How do you grip a surface crowded with positive charge, but edged with acidic and aromatic side chains? This site on ribosomal RNA small subunit methyltransferase I offers a helix rich in lysine and arginine beside an exposed strand.

The target: MLTFVPTPIGNPQDITLRAMKIFEKAEIFLCEDTRHTKRLLKLLKERFAMVYPEAEFHSFNEHNGEERLAQFGEVLESKEVVYVSDAGMPVISDPGQLLVAYCQQNAIAYDVLPGASAVTTAYAASGFEEGKFLFYAFLPHKGKERSSALSEAMNNGYNTVLYEAPHRLEKLLDEIVEMDAERELFLAKEISKKYQHYYRGNAKSLRDDFKEITIRGEWVVVIKAKKSLHKSLSFDEVLTLDLPPKVKAKLLAQLSDRPVKEWYETLIKH

The starting minibinder: GFTREEALKILEKNFDDYKEEDVLGFEVIGNKIIFYLKDYDEEDDEEYEDYGLVDIAEYDIDTGFVKEYVIKIN

Here is the predicted structure of the unmutated complex.
Amino acid sequence: MLTFVPTPIGNPQDITLRAMKIFEKAEIFLCEDTRHTKRLLKLLKERFAMVYPEAEFHSFNEHNGEERLAQFGEVLESKEVVYVSDAGMPVISDPGQLLVAYCQQNAIAYDVLPGASAVTTAYAASGFEEGKFLFYAFLPHKGKERSSALSEAMNNGYNTVLYEAPHRLEKLLDEIVEMDAERELFLAKEISKKYQHYYRGNAKSLRDDFKEITIRGEWVVVIKAKKSLHKSLSFDEVLTLDLPPKVKAKLLAQLSDRPVKEWYETLIKH
Amino acid sequence: GFTREEALKILEKNFDDYKEEDVLGFEVIGNKIIFYLKDYDEEDDEEYEDYGLVDIAEYDIDTGFVKEYVIKIN
């Protein structure tokens, strides 16, 4: 059986009792970093009296996930296999989705345990209304891909959660200020760790405060949704508009994966 | 046998999470290379207590199969 187990995001006391029971039975660990997982298990043994498992440890990352799946796929039914990320909820920001999909395709029993999650903790702490939010993880590092992703995060109409590294946080704040200086943000520093701190304010005030300090640790950024002043047209609304066929085909192509020519040919047949 | 340089190349090629600085020693037993590894990194982490445990990386010379596990030191 394959079990996906959340791990602490900063405080070892955030480990669940179920997680430790599953670890004690494990025969194989699939981990982002085998060294990190071994250290966590040693700490759990010493501080919480967990029985250290007699298990093998194998890395599972974006570079070897397909190879590891081919190697271990057949034992997922017959052995106690545990998948962990380095911290928090597995699968979300790592290649563990390959294992989930494999289990579903092959009718293999699996379970994802509840546990520590930086995303949900930061969103809950933000005080922002609405139960709906989007998670964008880390933005691209630079270039058009980054500016496009940040523009989407700022303008999608939902409260949006980002991860950010300490050395990139000032850059991110500068970029947000350039787009919308009054945008309300919530920043969570070092969740569940000794130096945890929450910040809430508009982008400009937070940017100005952070220019005078050394930025350290891991960050979660929650961008408050902005009320859209622009109405967008849906695919179905464009279909019903009384437009010249070439204009309609251009709009439909922007809203789909089909090129203008294919849309135009479809539209003129009727 | 294997020279230290040859053994370290095998470690780095086959084990993603360990480097030369992590190696306490190695030996060849039968068809396997056994690496004895540090369980902490002084540069990246808080100081770890010694729990009487040693990290092991094992490479099968004939098949290229690998294992990682932990043993107790009495």
């Amino acid at each position: 059986m394959l079990t996906f187990v959340p791990t602490p995001i900063g405080n070892p006391q955030d480990i669940t009792l179920r997680a430790m029971k599953i670890f004690e039975k494990a025969e194989i660990f699939l981990c982002e970093d085998t060294r990190h997982t071994k250290r966590l298990l040693k700490l759990l043994k010493e501080r919480f009296a967990m029985v250290y498992p007699e298990a093998e440890f194998h890395s599972f990352n974006e570079h070897n996930g397909e190879e590891r799946l081919a190697q271990f796929g057949e034992v997922l039914e017959s052995k106690e296999v545990v998948y962990v990320s380095d911290a928090g909820m597995p699968v979300i920001s790592d290649p563990g989705q390959l294992l989930v999909a494999y289990c579903q395709q092959n009718a293999i029993a699996y379970d994802v345990l509840p546990g520590a999650s930086a995303v949900t903790t930061a969103y809950a702490a933000s005080g922002f209304e609405e139960g709906k939010f989007l998670f964008y993880a880390f933005l691209p590092h630079k270039g058009k891909e980054r500016s496009s992703a940040l523009s989407e995060a700022m303008n999608n109409g939902y409260n949006t959660v980002l991860y950010e590294a300490p050395h990139r946080l000032e850059k991110l704040l500068d970029e947000i200020v350039e787009m919308d200086a009054e945008r309300e943000l919530f920043l969570a520093k070092e969740i569940s760790k000794k130096y945890q701190h929450y910040y809430r304010g508009n982008a400009k005030s937070l940017r100005d405060d952070f220019k005078e300090i050394t930025i350290r640790g891991e960050w979660v950024v929650v961008i408050k949704a902005k009320k859209s002043l622009h109405k967008s047209l849906s695919f179905d609304e464009v279909l019903t508009l009384d437009l010249p066929p070439k204009v309609k085909a251009k709009l439909l192509a922007q809203l789909s994966d089909r090129p203008v020519k294919e849309w135009y040919e479809t539209l003129i047949k009727h | 046998g294997f020279t230290r340089e040859e053994a370290l190349k095998i470690l780095e090629k086959n084990f993603d999470d360990y480097k030369e600085e992590d190696v306490l020693g190695f030996e060849v037993i039968g068809n396997k290379i056994i690496f004895y590894l540090k369980d902490y990194d002084e540069e990246d982490d808080e100081e770890y207590e010694d729990y009487g445990l040693v990290d092991i990386a094992e490479y099968d010379i004939d098949t290229g199969f690998v294992k990682e596990y932990v043993i107790k030191i009495n």

Every structure and outcome here comes from computer prediction, with nothing measured at the bench. Each round mutates the baseline, the best design so far.

Problem: What does D17Y+Y40Q do? Binder Asp17 hydrogen-bonds to target Thr34 while sitting near the like-charged Asp33, and binder Tyr40 makes a backbone hydrogen bond with target Arg35.

Solution: Predicted binding is greatly reduced, with no reliable placement of the binder. Tyrosine may be too bulky at 17, but either mutation could be responsible.

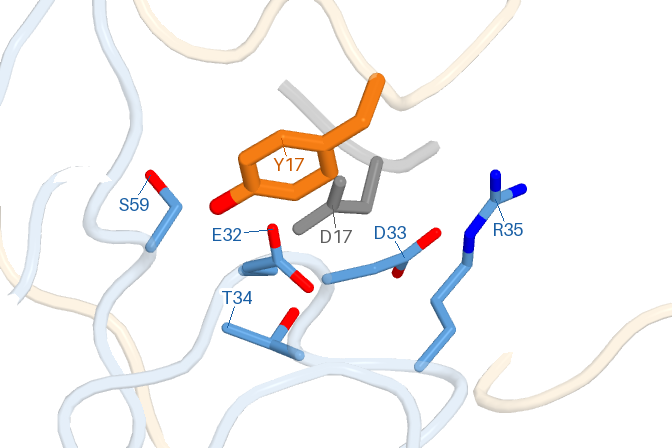
D17Y near target Asp33, Thr34 and Arg35, with the old side chain gray, the new one orange and target residues blue. Throughout, dashed lines are the polar contacts of just the one model drawn; some don't hold up in repeat predictions, and the text doesn't count them.

Problem: What about I56Q, at a binder strand position that only grazes target Lys38?

Solution: It is a poorer predicted binder, and its docking is uncertain. So faint a contact explains little; perhaps the strand needs a hydrophobic, branched residue for its own stability.

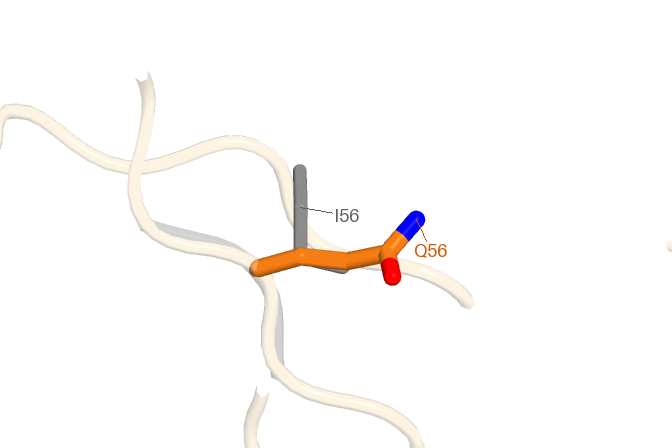
I56Q, with no target residue close enough to draw.

Problem: How does E68L fare? Binder Glu68 hydrogen-bonds to target Thr34, forms a salt bridge with Lys38, and lies against Phe57, pairing with its backbone.

Solution: This is predicted to be highly damaging, leaving no dependable pose. Leucine can still pair backbones, so the likely cause is the missing carboxylate, which served both Thr34 and Lys38.

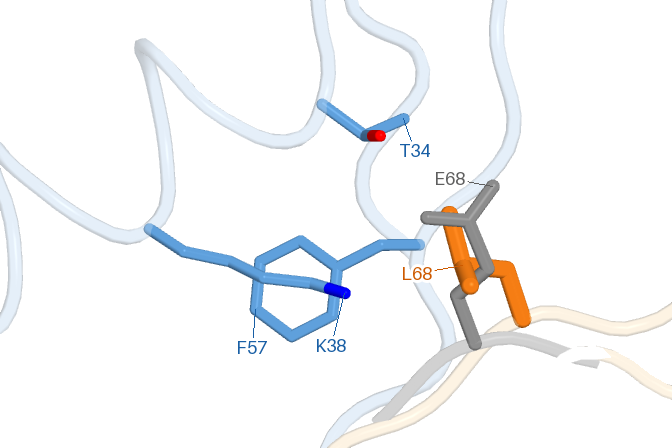
E68L beside target Thr34, Lys38 and Phe57.

Problem: What follows from D17N+K67F? Binder Asp17 neighbors target Asp33 and Thr34, while binder Lys67 forms a salt bridge with target Glu56.

Solution: The result is a large predicted loss, with no trustworthy complex. Phenylalanine cannot keep the salt bridge, a plausible cause, though the mutations are not separated.

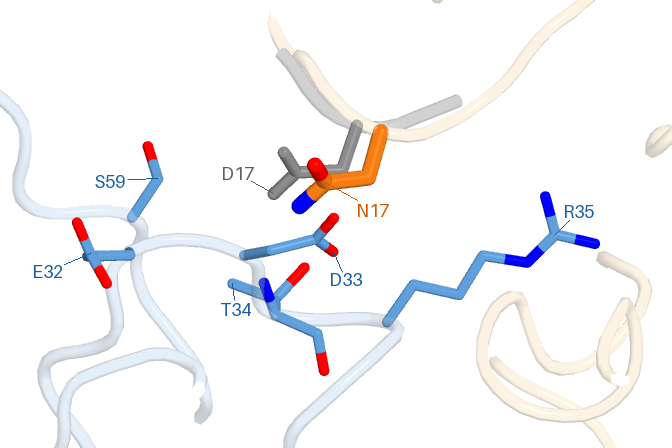
D17N laid onto the earlier pose, near target Asp33, Thr34 and Arg35.

Problem: And D17N+E20K+F65Y? Binder Asp17 again faces target Asp33 and Thr34; binder Glu20 and Phe65 have no steady target partners.

Solution: Predicted binding is improved, and this becomes the baseline. Asn17 keeps the hydrogen bonds to Thr34 without repelling Asp33. Tyr65 brushes target Glu56, His58, Gln71 and Phe72, while Lys20 stays uninvolved. Charge relief is a reasonable explanation, though credit is shared, and K67F now looks the likelier culprit in the previous round.

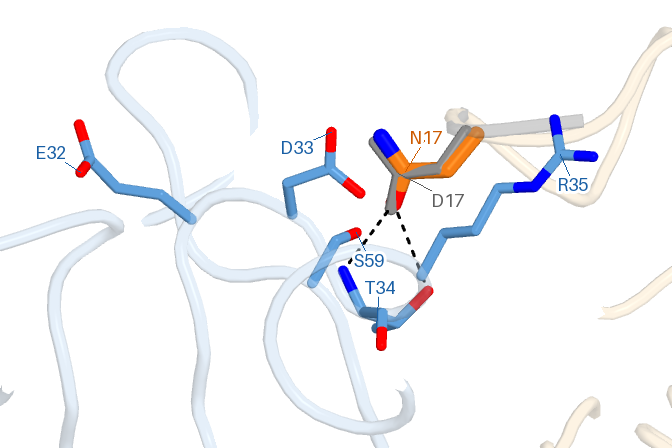
D17N near target Asp33, Thr34 and Arg35.

Problem: What does E42P do in a binder loop, where Glu42 has no lasting target contact?

Solution: It is predicted to be advantageous and is carried forward. Pro42 lightly touches target Arg39. Binder Tyr40 gains contact with target His36, and binder Asp55 with target Lys38, although binder Asn17 and Asp22 lose their bonds to target Thr34 and Arg35, respectively. Proline may stiffen the loop in a useful shape.

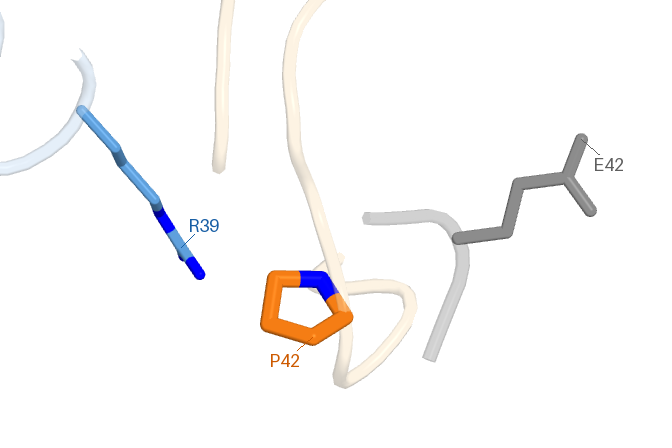
E42P near target Arg39, with the old binder laid onto the new pose.

Problem: How about Y18H+Y40P+E68R? Binder Tyr18 rests on target Arg35 and hydrogen-bonds to Lys38, binder Tyr40 covers target Arg35 and His36, and binder Glu68 bridges to target Lys38.

Solution: This is expected to be a much weaker binder, and it finds no convincing pose. Arginine at 68 would confront Lys38 with its own charge, though losing the tyrosines may also matter.

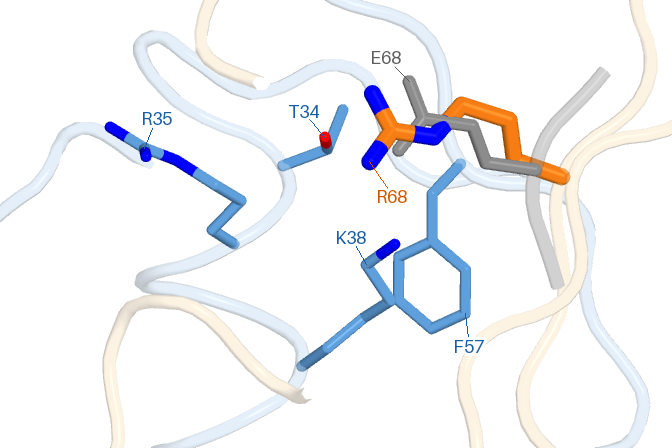
E68R laid onto the earlier pose, near target Thr34, Arg35, Lys38 and Phe57.

Problem: What comes of P42E+L53F+V70T? Binder Pro42 skims target Arg39, binder Leu53 sits against target Lys42 and Tyr52, and binder Val70 against target Lys38 and Tyr52.

Solution: Predicted binding falls sharply. Glu42 makes no steady contact, Phe53 trades Tyr52 for target Lys45 and Glu46, and Thr70 meets Lys42 and Tyr52. The bonds lost with E42P return, but binder Asn17 and Tyr40 lose packing against target Arg35. Undoing the proline probably costs something, and so may disturbing the hydrophobic contacts.

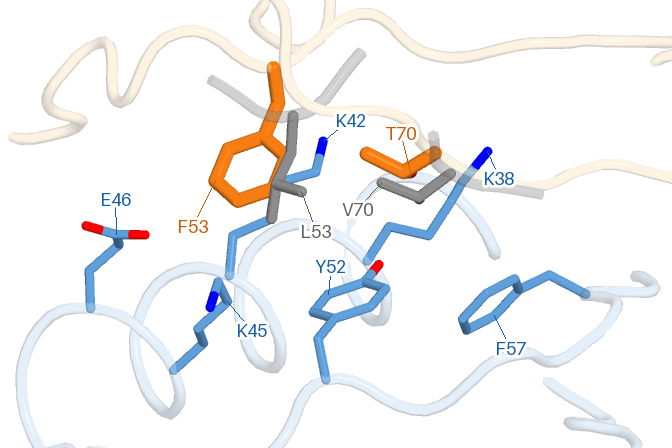
L53F and V70T near target Lys38, Lys42, Lys45, Glu46 and Tyr52.

Problem: What about D50S+V66A, where binder Asp50 has no steady partner and binder Val66 just reaches target His58?

Solution: The pair gives a predicted gain and becomes the baseline. Ser50 grazes target Lys42, and Ala66 still skims His58. Binder Tyr51 now leans on target Lys42 and Leu43, and binder Asn17 regains a hydrogen bond to target Thr34. The benefit may be indirect, through better seating of neighbors, and neither mutation is isolated.

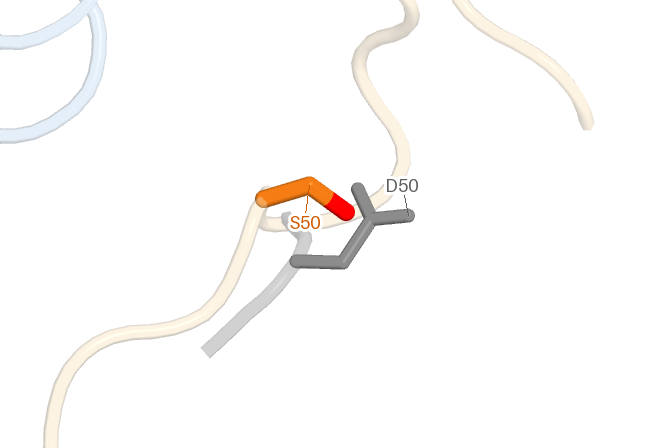
D50S, with no target residue near enough to show.

Problem: How does D39W+E68L do? Binder Asp39 and Glu68 form salt bridges with target Lys42 and Lys38, respectively.

Solution: It is a far poorer predicted binder, with no credible docking. E68L was already very damaging alone, so this says little about tryptophan at 39.

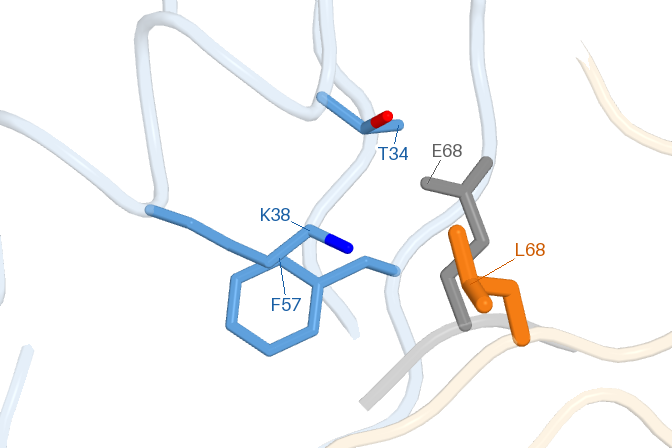
E68L next to target Thr34, Lys38 and Phe57.

Problem: What is the effect of D16E+Y65E+V70R? Binder Asp16 hydrogen-bonds to target Ser59, Asn61 and Asn64. Binder Tyr65 hydrogen-bonds to target Glu56 and lies on His58, and binder Val70 touches target Lys38 and Tyr52.

Solution: The predicted loss is large, and the pose unresolved. Each mutation is suspect: Glu16 may overreach its partners, Glu65 would bring acid toward Glu56, and Arg70 would add positive charge beside Lys38.

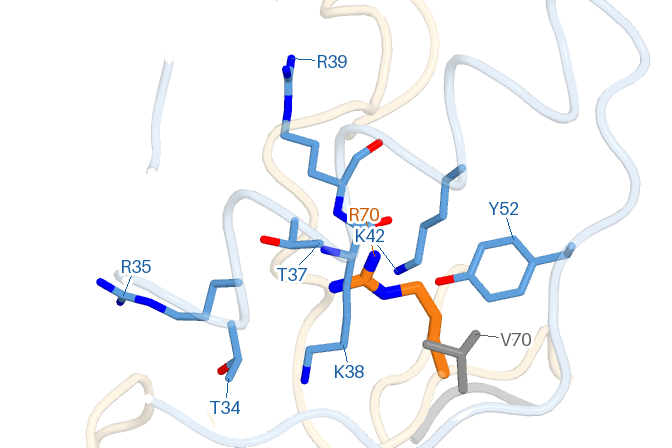
V70R laid onto the earlier pose, near target Lys38, Arg39, Lys42 and Tyr52.

Problem: And E47Y+S50N+I73K? Of these binder loop residues, only Ser50 reaches the target, faintly, at Lys42.

Solution: Predicted binding is reduced. Tyr47 brushes target Arg47, Asn50 and Lys73 find no steady partner, and binder Asp41 loses its salt bridge to target Arg39. That loss may contribute, as may a more positive binder facing a basic helix.

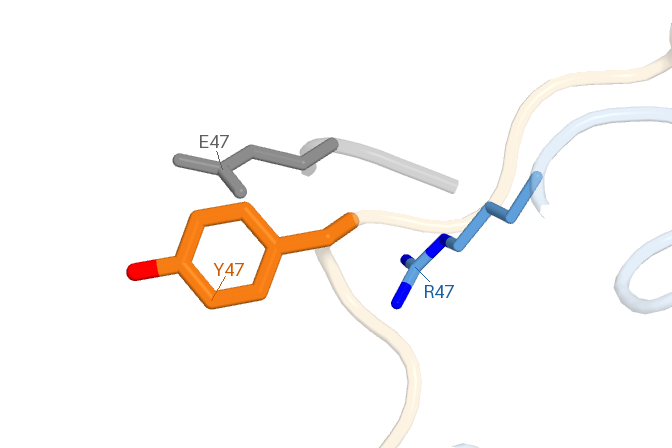
E47Y near target Arg47.

Problem: What does L53H+A66G+E68W do? Binder Leu53 contacts target Lys42, Lys45 and Tyr52, binder Ala66 grazes target His58, and binder Glu68 engages target Thr34, Lys38 and Phe57.

Solution: It is predicted to be severely damaging, with no well-defined complex. Losing the carboxylate again could suffice, although glycine may also loosen the strand and histidine weaken the packing.

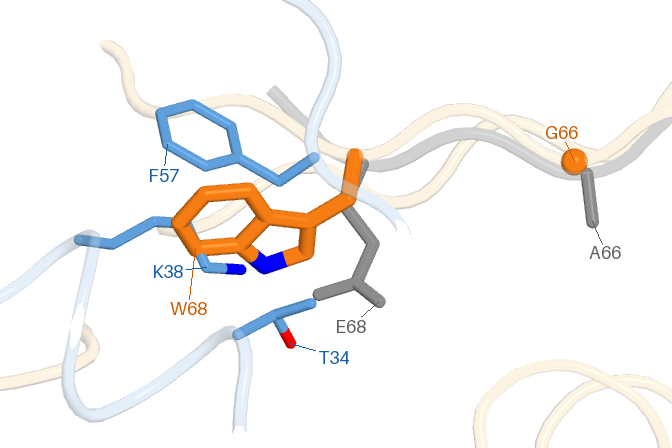
E68W and A66G laid onto the earlier pose, near target Thr34, Lys38 and Phe57.

Problem: How does I56V fare, given that binder Ile56 now has no steady target contact?

Solution: Predicted binding is essentially unchanged, and the baseline stays. Val56 also makes no lasting contact. Tolerating valine but not glutamine fits a structural role for a hydrophobic, branched side chain.

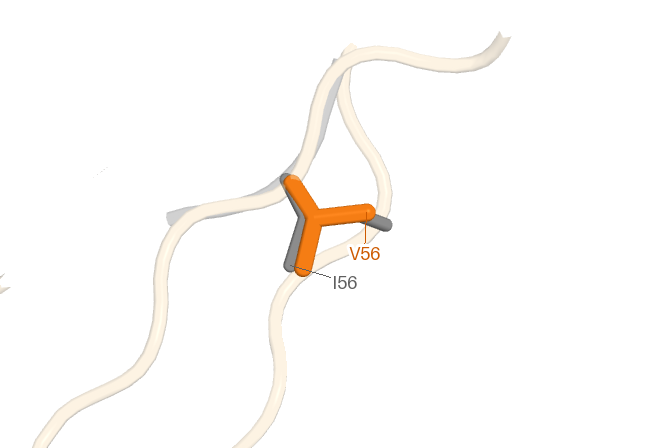
I56V, with no target residue within drawing range.

The best design carries D17N+E20K+E42P+D50S+F65Y+V66A. It is expected to be a far stronger binder than the start, and its interface is confidently modelled.

Its sequence: GFTREEALKILEKNFDNYKKEDVLGFEVIGNKIIFYLKDYDPEDDEEYESYGLVDIAEYDIDTGYAKEYVIKIN

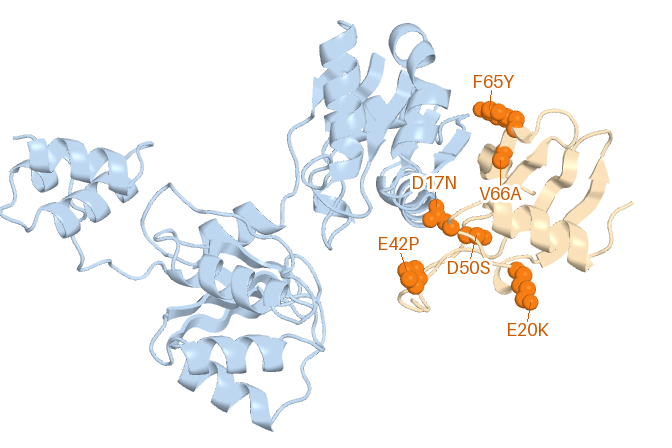
The final complex, with the target pale blue, the binder pale orange and side chains that differ from the start as orange spheres.

The predictions favor a binder that answers charges locally. The clearest requirement is Glu68, serving target Thr34 and Lys38 while its backbone pairs with Phe57. Binder Asp39 and Asp55 meet target Lys42, and binder Asp41 meets target Arg39. The target's acidic spots appear to want different partners: neutral Asn17 beside Asp33, and Lys67 and Tyr65 at Glu56. Short, polar Asp16 suits target Ser59, Asn61 and Asn64.

Around these, binder tyrosines 18, 40, 48 and 51 line the basic helix, and aliphatic Leu53 and Val70 cover target Tyr52. The models also favor proline at binder position 42, a branched hydrophobe at 56 and, jointly, small residues at 50 and 66. They argue against replacing Glu68 and, less conclusively, against bulk at 17, losing Lys67, or placing positive charge near target Lys38.